Scientist: What is the target, and where does the antibody sit?

Colleague: It is a DksA C4-type domain-containing protein from Methylophaga. The site is mostly helical, mixing charged and polar side chains with hydrophobic ones. All structures and outcomes here are model predictions, untested by experiment.

Scientist: The target sequence is MKASQTARLKLRCPIALGREHNITIPDGWFNLVFEMCEQIEDIAQQINLKKRQRMFLPRIVFIEEHMGRISCDVINSNQDIADIIKKAQMDSVKRCMYCGDTANQFRQGRYLVTCCAKHRRGILG

The starting Fv is VH: QVQLVQSGAEVKKPGASVKVSCKAFGYTFTGSYIHWVRQAPGQGLEWVGWINPRDGEARYAQKFQGRVTMTRDTSISTAYMELSRLRSDDTAVYYCARPRGGRISIFGSWGQGTMVTVSS VL: DIQMTQSPSSVSASVGDRVTIACQASQYIDTSLNWYQQRPGKAPQLLIYKASNLHSGVPSRFSGSGSGTDFTLTINSLQPEDFATYYCQQGWKAPWTFGGGTKLEIK

Predicted starting complex, target first:
């Protein structure tokens, strides 16, 4: 993920990404992650309208790739946030990790990867 | 097809309360937030608040805190907005709206509106 | 709260004309800008979301552009059904706020 993409994401999500976090995702998933984080931020802003203490607001701890899908951990989560994350995970197995085009999962050694036909050929040789 | 059908027009005196209903069709009621937005005659749109039908949690614009209550009845797929201690400047059409594709900041589907008139 | 300013407040035009409507946010909102059409006596309807995306069923003569603080709605080749009031709305920060509207009238 590029530094400009990280900056844009942090600007969009001042509550959800306002504390220490780690984001390590394939470039092709930036749009999926951005939309996931926007939705989490909207929920966090809803909770913040009651002016609760910041320690009780949803905060993203990490977003990473794991076995060809998005993995995301949120402190002070709830069912709506869990549903947002699950939808992003389900979408990520259909999007190329390298370019974001329509893709499928396949096995590479001990790992699962998600890539389009073009990038699959580039990986498998 | 998504449809939001609201209760009929109301005429109230200052100091009274009004409760507007919004019945949902064509989607899973508990899977989508419901916004309330109002429009005074000849004026623009103003966000009043929202409710999450899943758990009944509601949030209101600061201007309406203490005077508005949003509730729902999941058994009949209906959301409600109640505004108390009515003033003449509460005269408006009140709309319910549903997010587009789960994006709670985008008002995808709207009810037909409920005119609330507050007059002495 | 983020204030949204629309201009002009009204515009007169003829069928077949091209019209542009401007919307300005009081602070940076990236592309989190939506447009709505409200015909007389009717509820608003979503036209464009996230600055430039047409909502399903919206004719291609409608287009949106902009990012940051300055946004435009363009209607190419006006039709009789396009005479309505148009509102912008920011989806960046709650509470969600609307512009004051632009009334498009028959010349």

Numbering runs sequentially along each chain. H: and L: mark the antibody's heavy and light chains, and target residues have no prefix. What does H:R103H in CDR-H3 do?

Colleague: It is predicted to improve binding and becomes the current lead. Arginine forms a salt bridge with E38 and rests against Q39; histidine keeps only the Q39 contact. The contacts alone don't explain the gain.

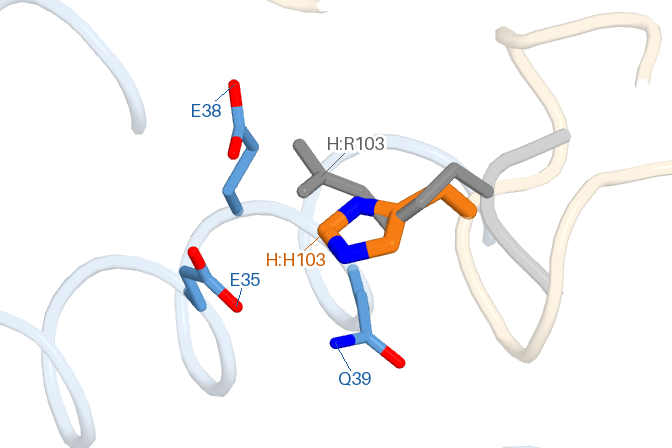
H:R103H beside E35, E38 and Q39, with the old side chain gray, the new one orange and target residues blue. In every panel, a dashed line is a polar contact in that particular model; the text counts only contacts that most of the models share.

Scientist: And H:G102S + L:D30W + L:W92Q?

Colleague: Predicted affinity is far lower. In the current lead, H:G102 grazes Q39, L:D30 pairs with R8, and L:W92 lies against L11 and R12. The variant cannot be placed reliably. Losing that charge pair and aromatic surface is a plausible cause.

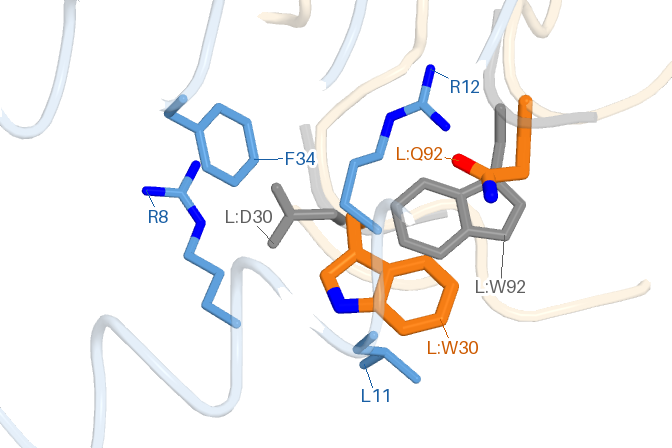
L:W92Q and L:D30W, overlaid on the earlier pose, with R8, L11, R12 and F34.

Scientist: What about H:G102F alone?

Colleague: This is expected to be a stronger binder, and the change stays. Where glycine hardly reaches Q39, phenylalanine nestles against Q39, D83, I84 and K87, probably filling unused space between helices. Neighboring H:H103 also gains contact with E38.

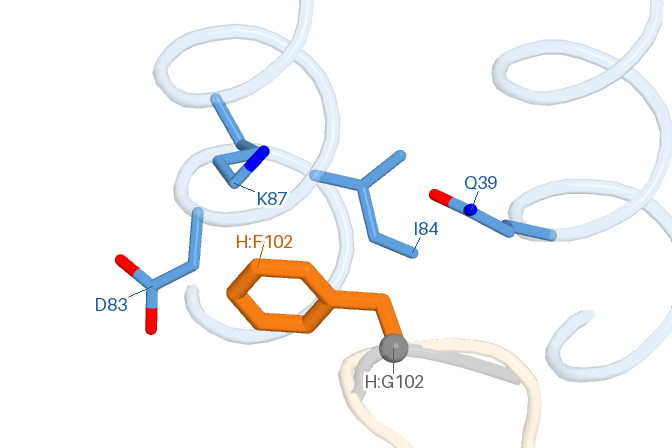
H:G102F with Q39, D83, I84 and K87.

Scientist: How does L:D30Q in CDR-L1 fare?

Colleague: It is predicted to impair binding, so aspartate remains. The salt bridge to R8 gives way to a hydrogen bond with its backbone. New heavy-chain contacts with K50 apparently don't compensate, suggesting that a negative charge opposite R8 matters.

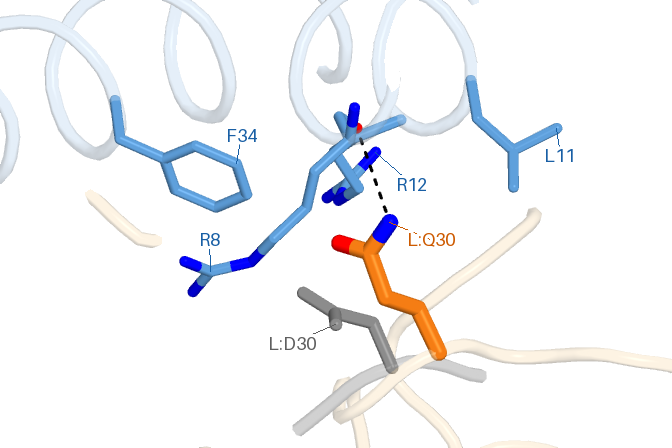
L:D30Q with R8, L11, R12 and F34.

Scientist: And H:I104L in CDR-H3?

Colleague: Predicted affinity is about the same, and the current lead keeps isoleucine. Both side chains sit against D42 and I43, so their branching seems to matter little.

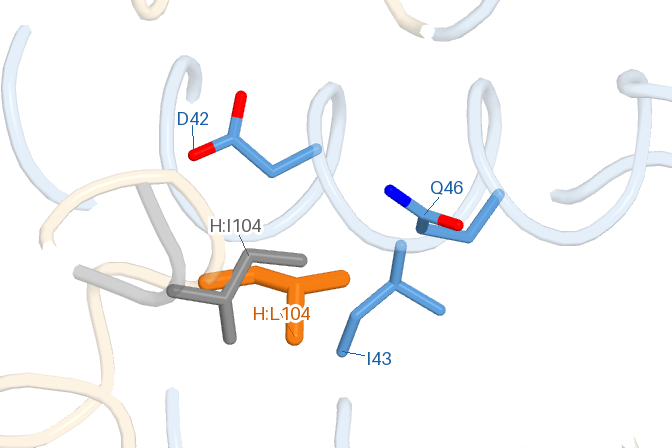
H:I104L with D42, I43 and Q46.

Scientist: What happens with H:F29D + H:D55S + H:G101E, one in each heavy-chain CDR?

Colleague: By the model, this variant is more likely to bind, and it becomes the current lead. None of these positions touches the target steadily, before or after. Elsewhere, H:S32 gains a hydrogen bond to D80, H:R59 gains one to the I47 backbone, and framework H:W47 meets L49. The loops may settle differently, but no single change can take the credit.

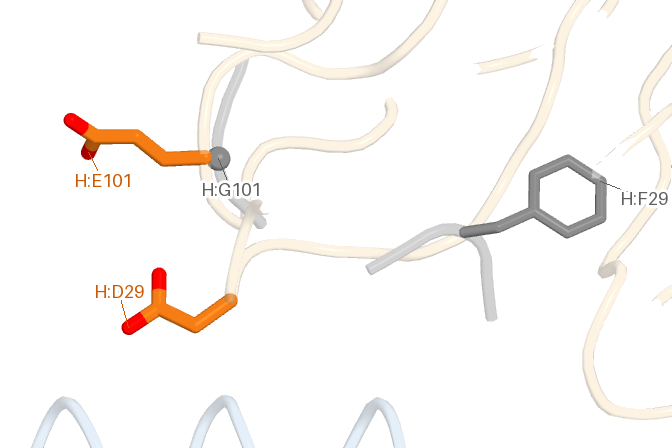
H:F29D and H:G101E, with the old binder overlaid on the new pose and no target residue close enough to draw.

Scientist: What about H:H103Y?

Colleague: Predicted binding is essentially unchanged, so histidine stays. It now hydrogen-bonds to E35 and Q39, whereas tyrosine lies against both and bonds to E38 instead. Either polar ring seems to suit this acidic patch.

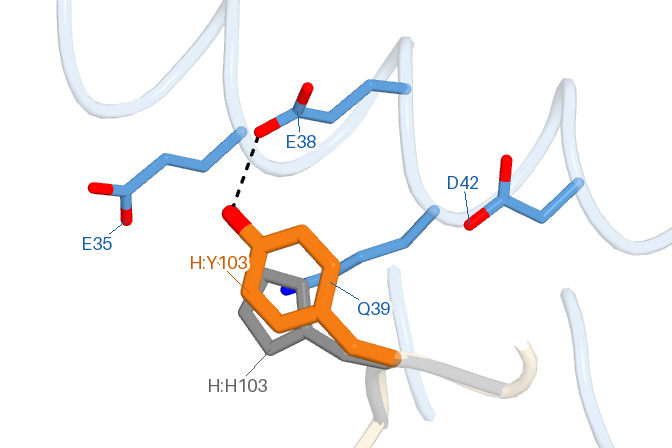
H:H103Y with E35, E38, Q39 and D42.

Scientist: And H:S32A + H:H103D + L:D30G?

Colleague: That is expected to be a much weaker binder, and it is dropped. No dependable pose emerges. The changes remove the hydroxyl that bonds to D80 and the charge that pairs with R8, while replacing histidine with a carboxylate near E35 and E38. Lost bonds and repulsion could both contribute.

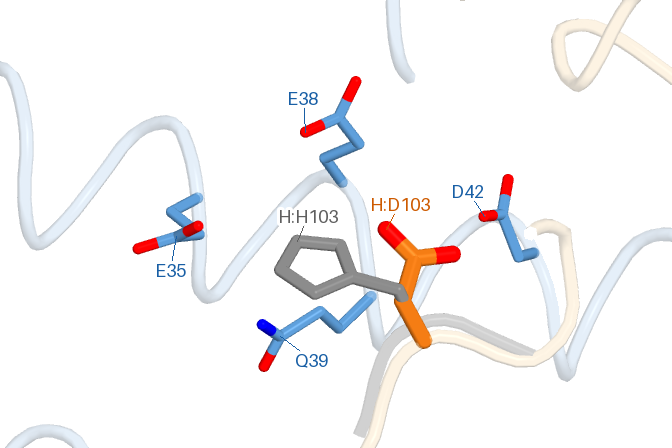
H:H103D, overlaid on the earlier pose, with E35, E38, Q39 and D42.

Scientist: What does H:S32Y in CDR-H1 do?

Colleague: Predicted affinity is lower, so serine is kept. Its hydrogen bond to D80 disappears, and tyrosine only brushes D80 and D83. Neighboring H:Y33 trades its D80 contact for Q46. The ring probably carries its hydroxyl too far out to replace serine's.

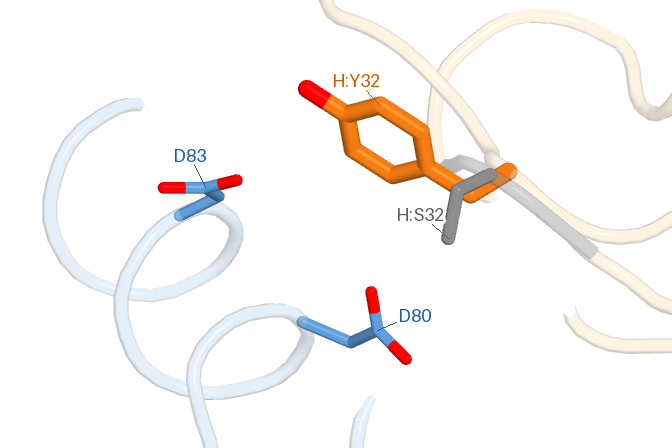
H:S32Y with D80 and D83.

Scientist: How about H:N52R + H:F102Q + H:I104N?

Colleague: The model makes it far less likely to bind, and the current lead stands. H:N52 normally hydrogen-bonds to D80, H:F102 reaches I84 and its neighbors, and H:I104 covers D42, I43 and Q46. The new contacts are too uncertain to describe, but making both hydrophobic side chains polar may undermine the packing.

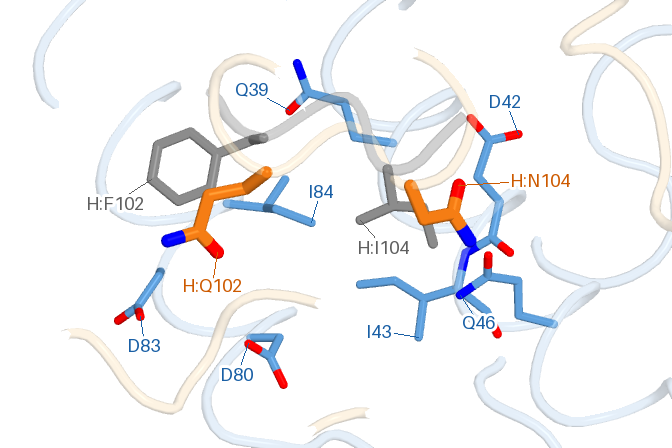
H:F102Q and H:I104N, overlaid on the earlier pose, with Q39, D42, I43, Q46, D80, D83 and I84.

Scientist: And L:A94P in CDR-L3?

Colleague: It is predicted to impair binding and is set aside. Alanine touches Q45 and L49, and its backbone hydrogen-bonds to Q45. Proline still touches Q45 but loses the rest. Its lack of a backbone NH plausibly explains the missing bond.

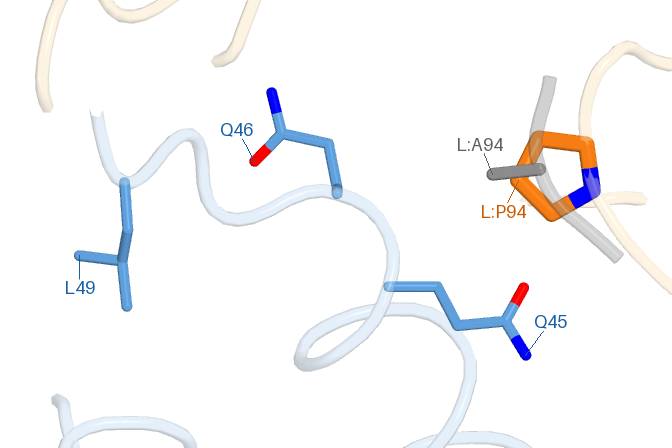
L:A94P with Q45, Q46 and L49.

Scientist: What about H:G31F + H:H103Y + L:K93L?

Colleague: Predicted affinity is much lower, so none is adopted. In the current lead, H:G31 skims D80 and L:K93 skims Q45; the variant has no trustworthy placement. Since H:H103Y alone is neutral, suspicion falls on the other changes or the combination.

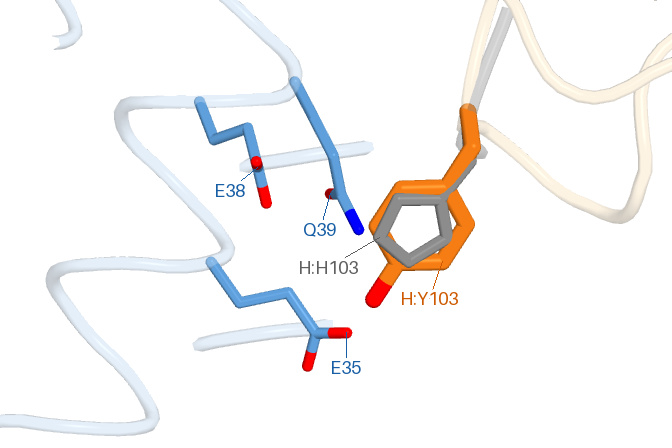
H:H103Y, overlaid on the earlier pose, with E35, E38 and Q39.

Scientist: And H:S32G + H:N52S + H:E57D?

Colleague: This is expected to be a weaker binder, leaving the current lead in place. H:S52 preserves asparagine's hydrogen bond to D80, but H:G32 loses serine's. H:E57 has a salt bridge with the target's R52, while the shorter aspartate merely grazes Q46. Reduced reach may be the cost, though the effects can't be separated.

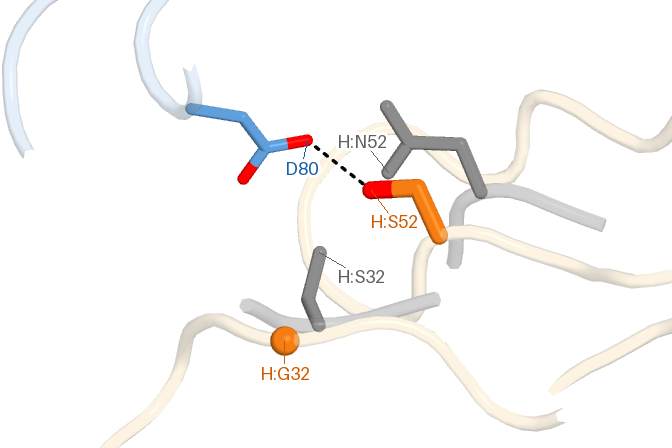
H:N52S and H:S32G with D80.

Scientist: What does H:Y33F + H:H103S + H:I104R do?

Colleague: It is predicted to impair binding greatly and is not kept. H:F33 retains I43 but exchanges D80 for Q46. H:S103 loses the hydrogen bonds to E35 and Q39. H:R104 touches D42 without a salt bridge and gives up I43 and Q46. These losses probably add up.

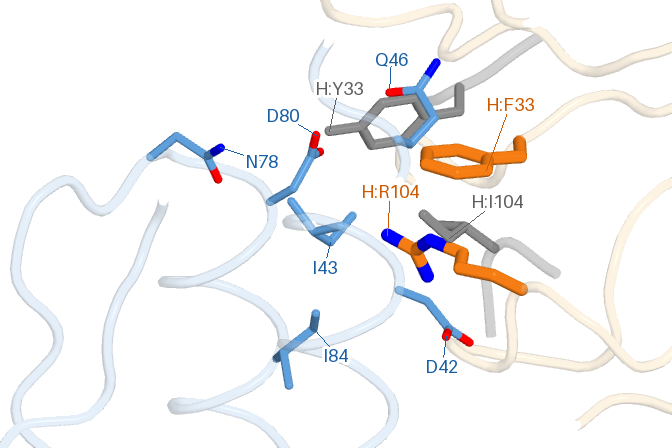
H:I104R and H:Y33F with D42, I43, Q46, N78, D80 and I84.

Scientist: Which design is best overall?

Colleague: The one carrying H:R103H + H:G102F + H:F29D + H:D55S + H:G101E, with predicted affinity far above the start and a confidently modelled interface. Its sequence is VH: QVQLVQSGAEVKKPGASVKVSCKAFGYTDTGSYIHWVRQAPGQGLEWVGWINPRSGEARYAQKFQGRVTMTRDTSISTAYMELSRLRSDDTAVYYCARPREFHISIFGSWGQGTMVTVSS VL: DIQMTQSPSSVSASVGDRVTIACQASQYIDTSLNWYQQRPGKAPQLLIYKASNLHSGVPSRFSGSGSGTDFTLTINSLQPEDFATYYCQQGWKAPWTFGGGTKLEIK

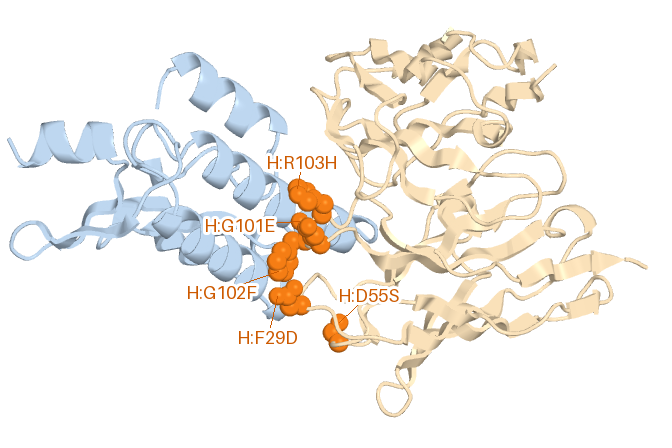
The final complex, with the target pale blue, the binder pale orange and side chains that differ from the start as orange spheres.

Scientist: So what does this target want from a binder?

Colleague: In CDR-H3, the predictions favor phenylalanine at H:102 against Q39, D83, I84 and K87, a polar ring at H:103 beside E35 and Q39, and a branched hydrophobic residue at H:104 over D42 and I43. Around D80, they favor the short hydrogen-bond donors H:S32 and H:N52, alongside H:Y33 and positively charged H:R54.

In the light chain, they favor an acid at L:30 facing R8 and a backbone at L:94 that can bond to Q45. The modelled interface also has L:W92 against L11 and R12, L:K50 paired with E35 and E38, and H:E57 paired with R52, though no variant isolates their value.

They disfavor a bulky ring at H:32, proline at L:94, losing the charge at L:30, and combinations that strip hydrophobic packing or put an acid beside E35 and E38.